Researcher: The target is TnsA endonuclease N-terminal domain-containing protein, from Eubacteriales, and the binder is a nanobody. Residues are numbered sequentially along each chain shown.

Target sequence: MRKQIQKERCTKIKLEKCPRVCCLYDKVQLAVARMLNADPSIVQIECNIPLSLDEIPNDDLNLPSETYTTDFVIHFTDGKTAVREAVFRSHLSRPSVAERLELSRRYWQQQGIDDWGIIIDKERVP

Starting nanobody: QVQLQESGGGLVQAGGSLRLSCAASGNISRIFIVGWYRQAPGKEREFVAAIPNNGIAAYADSVKGRFTISRDNAKNTVYLQMNSLKPEDTAVYYCASGSEKYWGQGTQVTVSS

The two are predicted to dock like this:
């Protein structure tokens, strides 16, 4: 889940399964994008999908009035769709992160996409 | 609750074309993804194409280059343009929204040699 605000540099990378250039704003997003691109069950990846908040009950969420995006929408070879939000493990304890993730989960549940999850940074312990 | 209705199926000669329509009962601009699937007799349902809102369409390898999915939010309709049809394209075609959660009733496409 990424707050779409202000000038921020991203890593732009061409991936075979991403029909558009993906803007990847941190190392966990980059690692997740590469992992998804290598998965043979995946045919297409959509990055940085803006969420339409007008349709989602969110009065119980403490969210600033801002634009939010989903990191990855994944289309599998069998036609199923999943959503993945890339999150640093250290950020999972932040209330603002939990509320943004819940917003994403509610949005995609309303869209009929139940395969929703988070992917955290893989600490590859040497 | 989204209700979907397919139309445009029929009988066509190999090499011919058909355009399928999927009309939605609600505001289709609120539906992130709509897809087409097909099922031939005695076979499992298979993915054909999907189009996300504001995204680029995805296609099964078997139809890539021959089929085009498109979305007209003003007409509340998703289309599947099918060109260079082959007998193996014969199936009931279904539109669906939400990762196969909401389905239409299907429309028969028959391609004769």
């Amino acid at each position: 889940m990424r707050k779409q605000i202000q000038k921020e540099r991203c890593t732009k990378i061409k991936l075979e399964k991403c029909p558009r250039v993906c803007c990847l704003y941190d190392k966990v997003q980059l690692a997740v994008a590469r992992m998804l691109n290598a998965d043979p069950s995946i045919v297409q990846i959509e990055c940085n999908i803006p969420l339409s908040l007008d349709e989602i009950p969110n009065d119980d969420l403490n969210l600033p009035s801002e634009t939010y995006t989903t990191d990855f929408v994944i289309h599998f070879t069998d036609g199923k769709t999943a959503v993945r939000e890339a999150v640093f493990r250290s950020h999972l304890s932040r209330p603002s992160v939990a509320e943004r993730l819940e917003l994403s989960r509610r949005y995609w549940q309303q869209q009929g996409i139940d395969d929703w999850g988070i992917i955290i940074d893989k600490e590859r312990v040497p | 609750q989204v209700q979907l209705q397919e139309s445009g199926g029929g009988l066509v000669q190999a090499g011919g074309s058909l355009r399928l329509s999927c009309a939605a009962s609600g505001n289709i601009s609120r539906i992130f993804i709509v897809g087409w699937y097909r099922q031939a007799p005695g076979k499992e349902r298979e993915f054909v194409a999907a189009i996300p809102n504001n995204g680029i369409a995805a296609y099964a390898d078997s139809v890539k280059g021959r089929f085009t999915i498109s979305r007209d939010n003003a007409k509340n309709t998703v289309y599947l343009q099918m060109n260079s049809l082959k007998p193996e394209d014969t199936a009931v075609y279904y539109c669906a929204s939400g990762s196969e959660k909401y389905w239409g009733q299907g429309t028969q496409v028959t391609v004769s040699s």

Modeller: Every structure and binding effect discussed here is computed. None has been measured, so read them as predictions and not as experimental results.

Researcher: Begin with Y102→D, in CDR3 of the nanobody. How does that mutant do?

Modeller: Predicted binding is sharply reduced, so the parent stays as it is. In the parent, Y102 only grazes target G112. With D102, the model no longer settles on a reliable placement, so there are no new contacts to read. So little contact is lost that it can't account for the drop. The added negative charge may be unwelcome here, but that is an inference.

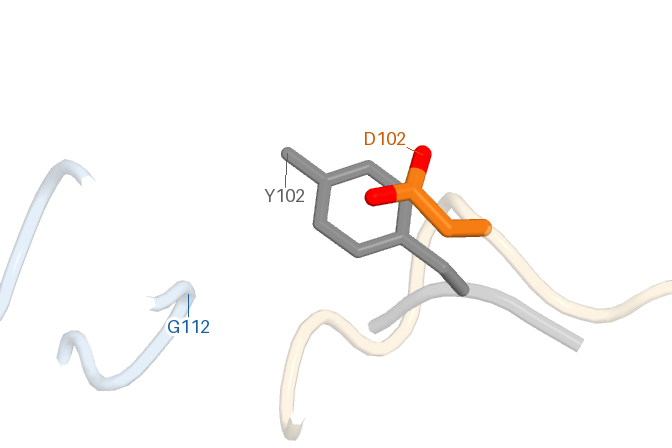
Y102→D beside target G112, with the old side chain in gray, the new one in orange and the target's residues in blue. Throughout, dashed lines are the polar contacts of just the one model drawn; only those that persist from model to model count as bonds in the text.

Researcher: Next is I56→N in CDR2. What does the polar side chain do there?

Modeller: Predicted binding is unchanged, and the swap isn't kept. I56 lies against target P19 and R20, while its backbone hydrogen-bonds to Q44. N56 keeps the backbone bond and the P19 contact but loses R20. Probably the smaller, polar side chain gives up a little contact without harming the rest.

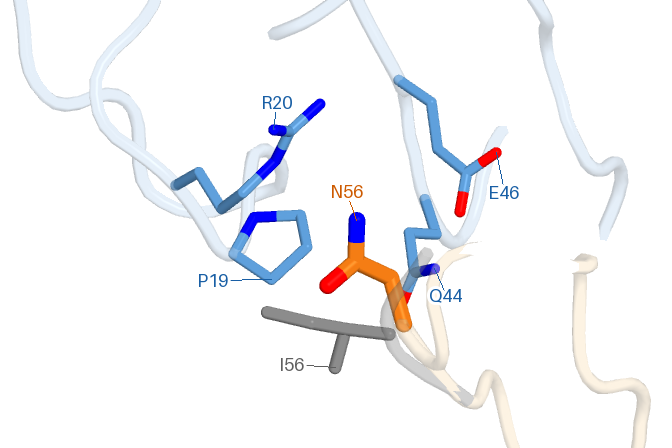
I56→N, shown with target residues P19, R20, Q44 and E46.

Researcher: In CDR1, what happens with F32→G?

Modeller: Predicted binding falls sharply, and F32 stays in the parent. Its ring touches I49, V73, W108 and Q111 of the target, and its backbone hydrogen-bonds to Q111. Glycine has no side chain to cover that surface, which likely explains the loss. The mutant's own placement is too uncertain to show which contacts survive.

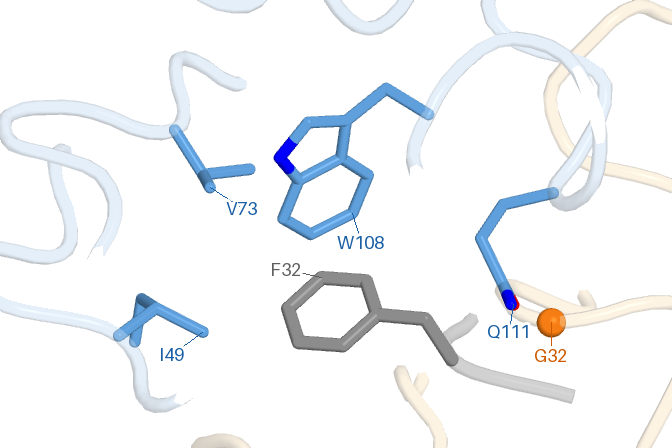
F32→G, with target residues I49, V73, W108 and Q111 around the position.

Researcher: And I33→N, the neighbouring position in CDR1?

Modeller: Again a large reduction in predicted binding, so the parent is unchanged. I33 rests against target H75. Asparagine is shorter and polar, and it probably makes a poor replacement for a greasy side chain. The model finds no dependable arrangement for this mutant, so the fate of the H75 contact is unknown.

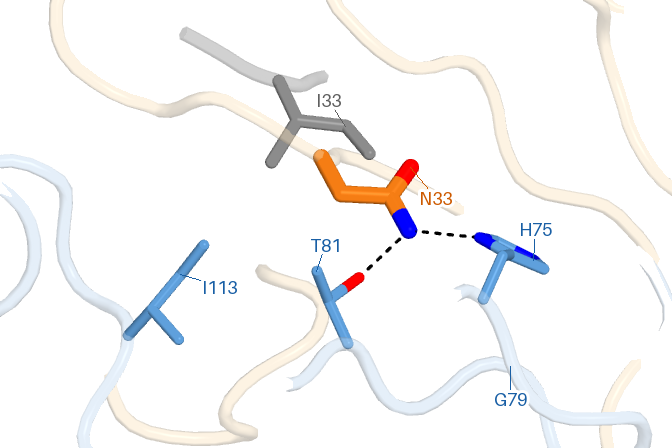
I33→N near target residues H75, G79, T81 and I113.

Researcher: What about I33→V, which keeps the position hydrophobic?

Modeller: Predicted binding is still strongly reduced, and I33 remains. Valine differs from isoleucine by a single carbon, so the position may be sensitive to size as well as polarity. The H75 contact alone doesn't explain so large an effect, and the mutant's pose is too unsure to help.

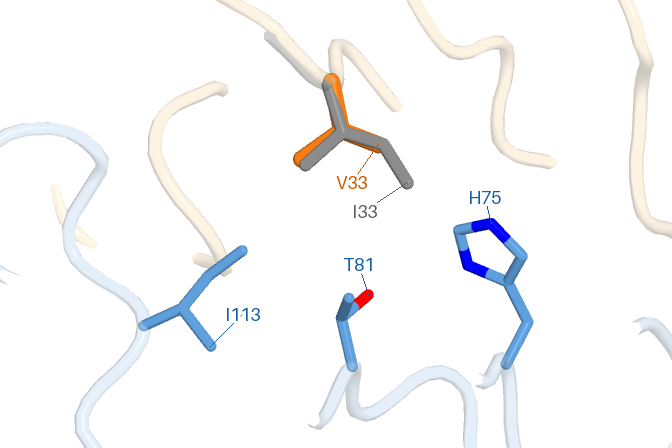
I33→V, with target residues H75, T81 and I113.

Researcher: R30→K, also in CDR1, swaps one positive side chain for another. Does it matter?

Modeller: Predicted binding is unchanged, and the parent keeps R30. Both residues form a salt bridge with target E55 and lie against it, and both hydrogen-bond to Q111 through their backbone. The shared positive charge is probably what counts opposite the acidic E55.

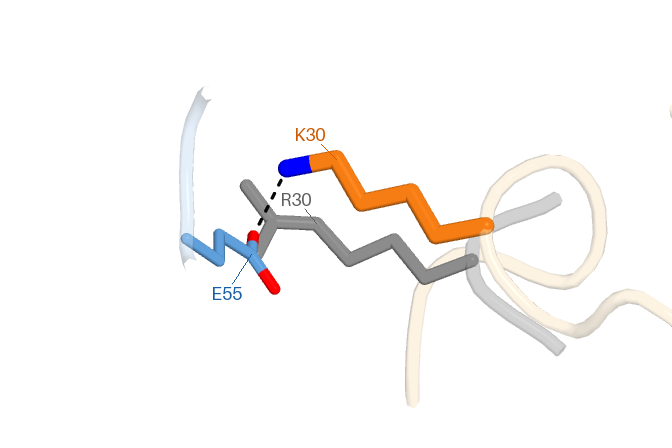
R30→K facing target E55.

Researcher: Moving to CDR2, how does P52→L fare?

Modeller: Predicted binding is much reduced, so P52 stays. The proline sits against target E46. Leucine is also hydrophobic, but it is larger and more flexible, and may fit less well. That is tentative, because the mutant has no trustworthy pose and its contacts can't be compared.

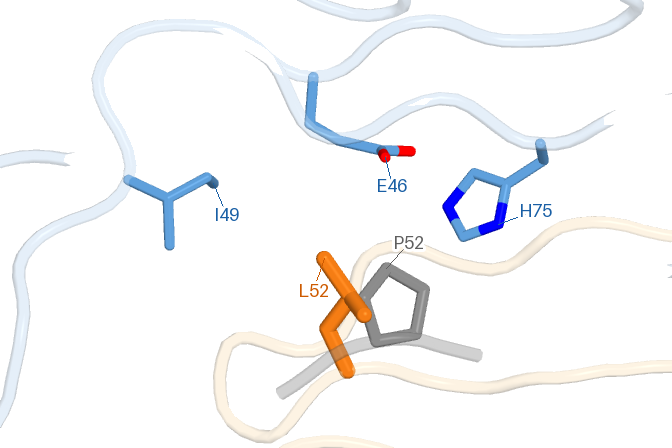
P52→L, with target residues E46, I49 and H75.

Researcher: Nearby in the same loop, what does N54→T do?

Modeller: It improves predicted binding, and T54 joins the parent. N54 offers only a backbone hydrogen bond to target R20. T54 keeps that bond, and its side chain adds a hydrogen bond to E46. This extra polar contact is the likely source of the gain.

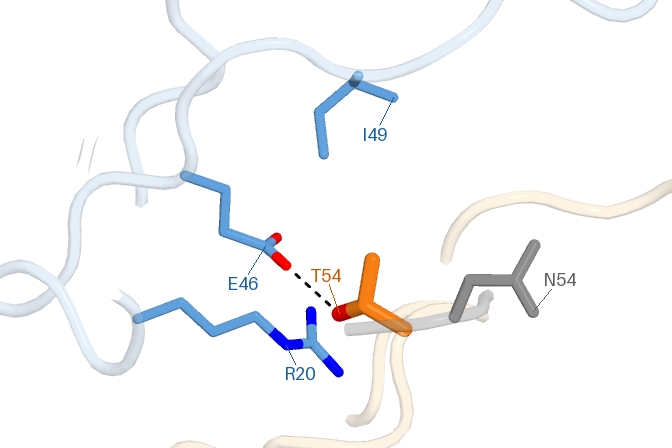
N54→T, with target residues R20, E46 and I49.

Researcher: With T54 in the parent, consider S99→Q in CDR3.

Modeller: Predicted binding is sharply reduced, and S99 is retained. The serine side chain hydrogen-bonds to the backbone of target T81, and its backbone pairs with that of G112. Q99 still touches T81 and gains I113, but both hydrogen bonds go, as does the salt bridge between the nanobody's E100 and target K80. The longer side chain probably disturbs this part of the loop.

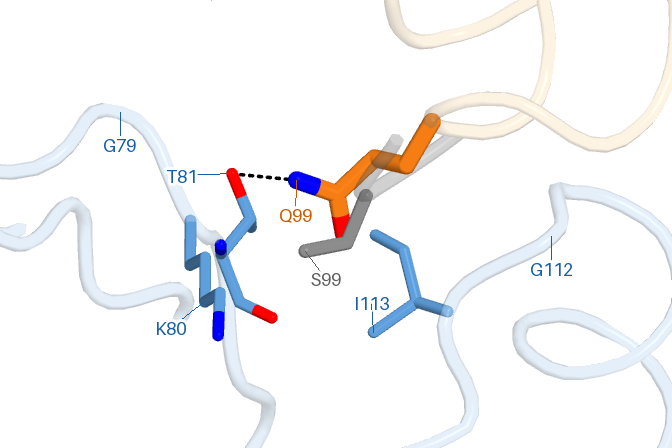
S99→Q, with target residues G79, K80, T81, G112 and I113.

Researcher: Same position, S99→H?

Modeller: Another large reduction in predicted binding, with no change to the parent. H99 contacts K80 and T81, yet the hydrogen bonds to T81 and G112 disappear, along with the E100 salt bridge to K80. Histidine, like glutamine, is much bulkier than serine, so size is a plausible common cause.

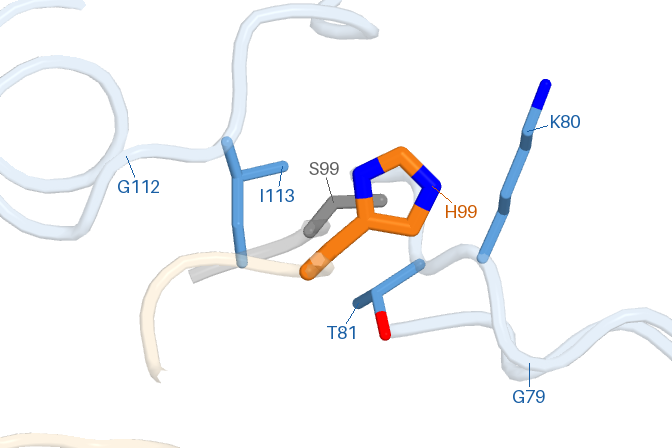
S99→H, with target residues G79, K80, T81, G112 and I113.

Researcher: Return to I56→N, this time beside T54. Is the answer the same?

Modeller: No, predicted binding is now improved, and the parent takes on N56 alongside T54. Both I56 and N56 touch target P19 and hydrogen-bond to Q44 through their backbone. What is new is a hydrogen bond from the N56 side chain to E46, absent when this swap was modelled beside N54. That bond may explain the gain, though why it appears only now isn't clear from the contacts.

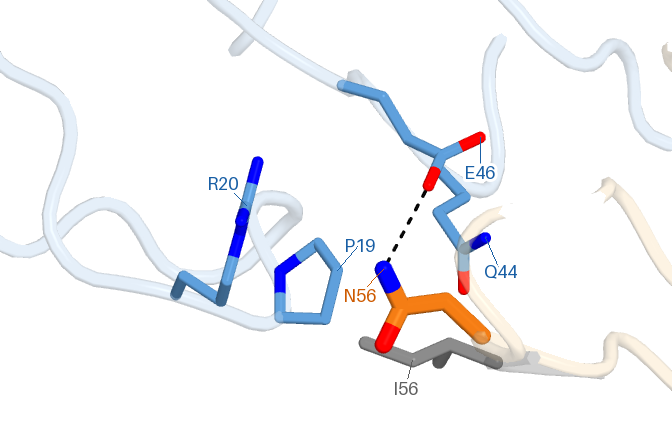
I56→N in the parent carrying T54, with target residues P19, R20, Q44 and E46.

Researcher: Back in CDR1, what does F32→N give in this parent?

Modeller: Predicted binding drops sharply, so F32 stays. The phenylalanine still covers I49, V73, W108 and Q111 on the target. Asparagine is smaller and has no aromatic ring, so it likely can't fill the same space. No firm pose emerges for the mutant, which leaves its actual contacts unknown.

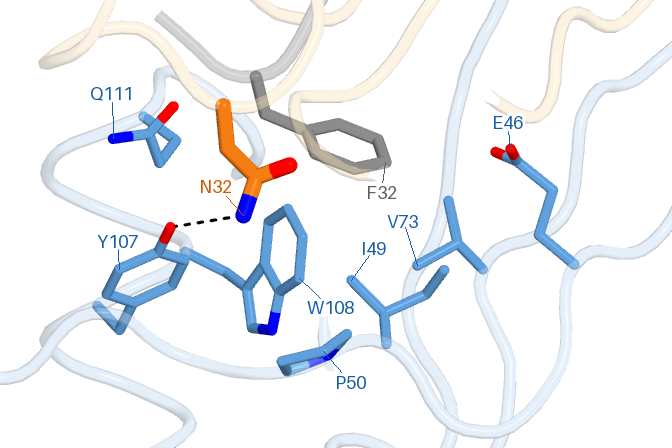
F32→N, with target residues E46, I49, P50, V73, Y107, W108 and Q111.

Researcher: And F32→Y at that position?

Modeller: Predicted binding is improved, and Y32 enters the parent with T54 and N56. Y32 keeps the contacts with V73, W108 and Q111 and the backbone hydrogen bond to Q111. It gives up I49 but gains contact with H75, plus side-chain hydrogen bonds to E46 and H75. Nearby, E100 of the nanobody now also rests against K80. An aromatic ring with an added hydroxyl seems to suit this mixed greasy and polar patch.

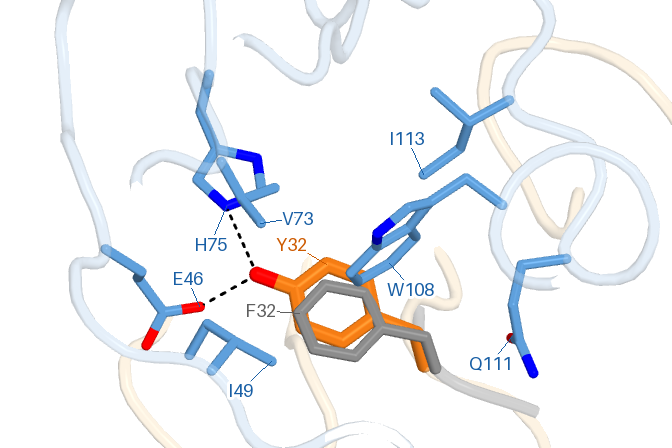
F32→Y, with target residues E46, I49, V73, H75, W108, Q111 and I113.

Researcher: Now I33→A, again in CDR1. Can the smaller side chain work next to Y32?

Modeller: Predicted binding is greatly reduced, and I33 stays. In this parent I33 has only slight contact with target H75 and T81, and A33 holds none steadily. Y37 gains a contact with G79, but S99 loses its backbone hydrogen bond to G112 and its contact with I113. Alanine probably leaves too little bulk at this position, with effects reaching into CDR3.

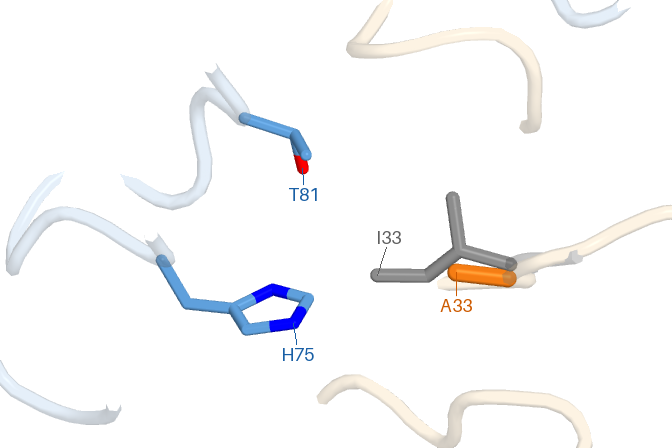
I33→A, with target residues H75 and T81.

Researcher: In CDR2, what if T54→F puts a large aromatic there?

Modeller: Predicted binding is reduced, and T54 is kept. F54 reaches target I49 and P50, and its backbone hydrogen-bonds to R20 and E46. The neighbours gain some contacts too: P52 with H75, G55 with E46 and Y102 with G112. Against that, the T54 side-chain bond to E46 is gone, Y32 loses H75 altogether and N56 leaves P19. The bulky ring seems to cost more in displaced polar contacts than it earns.

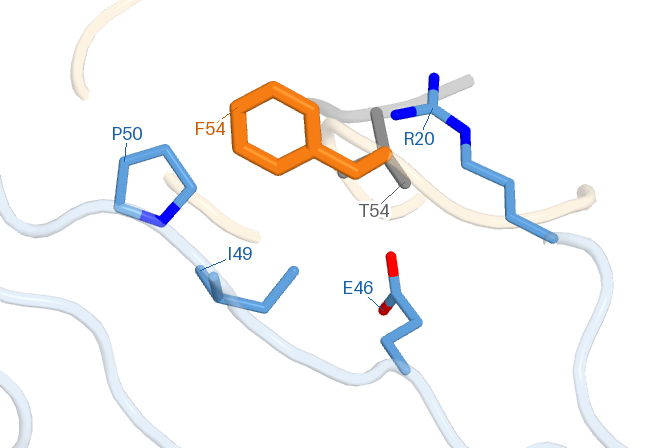
T54→F, with target residues R20, E46, I49 and P50.

Researcher: Y102→N revisits the end of CDR3. How does this mutant compare?

Modeller: Predicted binding is unchanged, and the parent keeps Y102. The tyrosine makes only marginal contact with G112, and N102 has no stable contact at all. Asparagine is close to aspartate in size but carries no charge. This fits the idea that D102's charge was the problem, although the two were modelled in different parents.

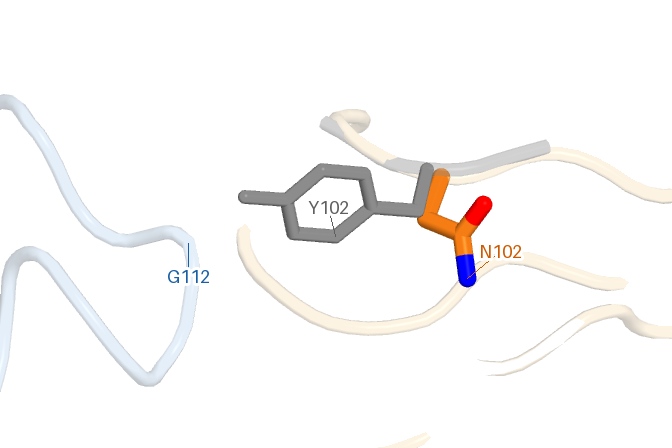
Y102→N beside target G112.

Researcher: What follows from G98→A, also in CDR3?

Modeller: Predicted binding is reduced, so G98 stays. Glycine lightly touches target Q111, G112 and I113, while A98 sits against G112. Meanwhile Y37 loses its hydrogen bond to the G79 backbone, and S99 loses both its bond to and its contact with T81. Even a methyl group may crowd this spot.

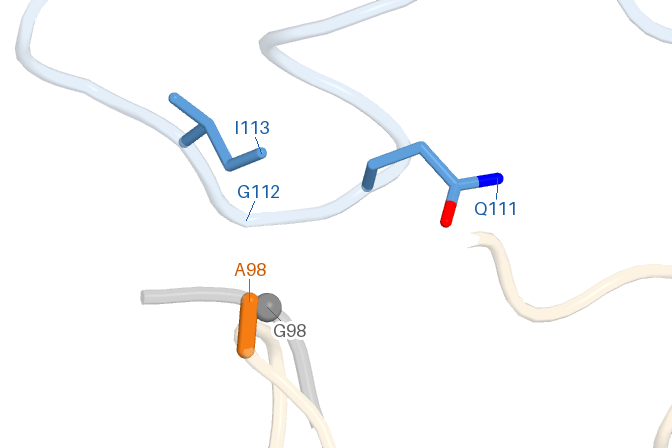
G98→A, with target residues Q111, G112 and I113.

Researcher: And G98→F?

Modeller: Predicted binding is sharply reduced, and the parent stands. F98 contacts K80, T81, G112 and I113, and A58 touches Q44. But Y32 loses its hydrogen bond to H75, Y37 its bond to G79 and S99 its bond to T81. More contact at position 98 doesn't make up for those losses, and the large ring is probably too big here.

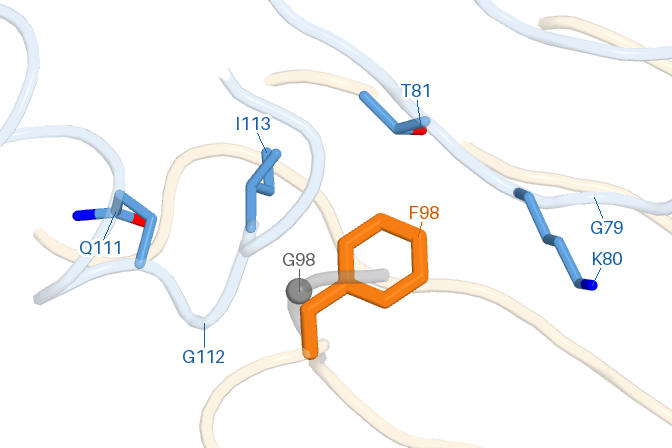
G98→F, with target residues G79, K80, T81, Q111, G112 and I113.

Researcher: Which design is best overall, then?

Modeller: The parent carrying N54→T/I56→N/F32→Y, whose predicted binding is greatly improved over the starting nanobody.

Final nanobody: QVQLQESGGGLVQAGGSLRLSCAASGNISRIYIVGWYRQAPGKEREFVAAIPNTGNAAYADSVKGRFTISRDNAKNTVYLQMNSLKPEDTAVYYCASGSEKYWGQGTQVTVSS

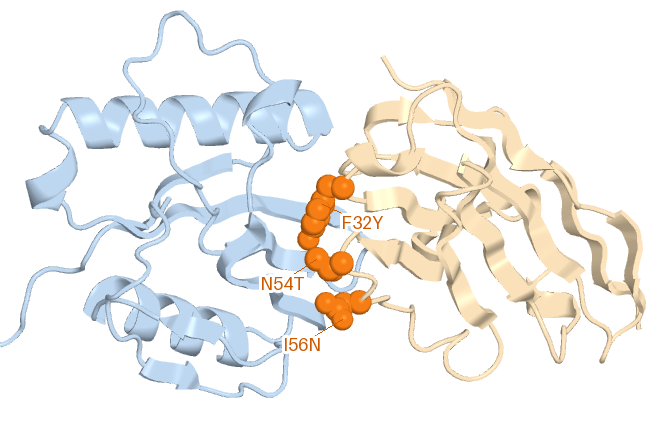
The whole final complex, with the target in pale blue, the nanobody in pale orange and the side chains that differ from the start as orange spheres.

Researcher: What does this target want from a binder?

Modeller: The predictions favor an aromatic side chain at 32, against V73, W108 and Q111, with tyrosine preferred for its added polar contacts to E46 and H75. They favor polar side chains facing E46: threonine at 54, and asparagine at 56 once T54 is present. Beside N54, that same asparagine brought no gain.

At 30, a positive charge suits E55, and arginine and lysine do equally well. Isoleucine at 33 is best left alone, since asparagine, valine and alanine all cost heavily, more than its few contacts explain. P52 also looks worth keeping, though leucine is the only alternative tried.

In CDR3, the predictions favor staying small: glycine at 98, and serine at 99, where it bonds to T81. Position 102 tolerates asparagine but not aspartate, so a negative charge there is best avoided. E100 and K101 form salt bridges with K80 and D114, which makes them sensible to keep, but neither was varied, so their importance is untested.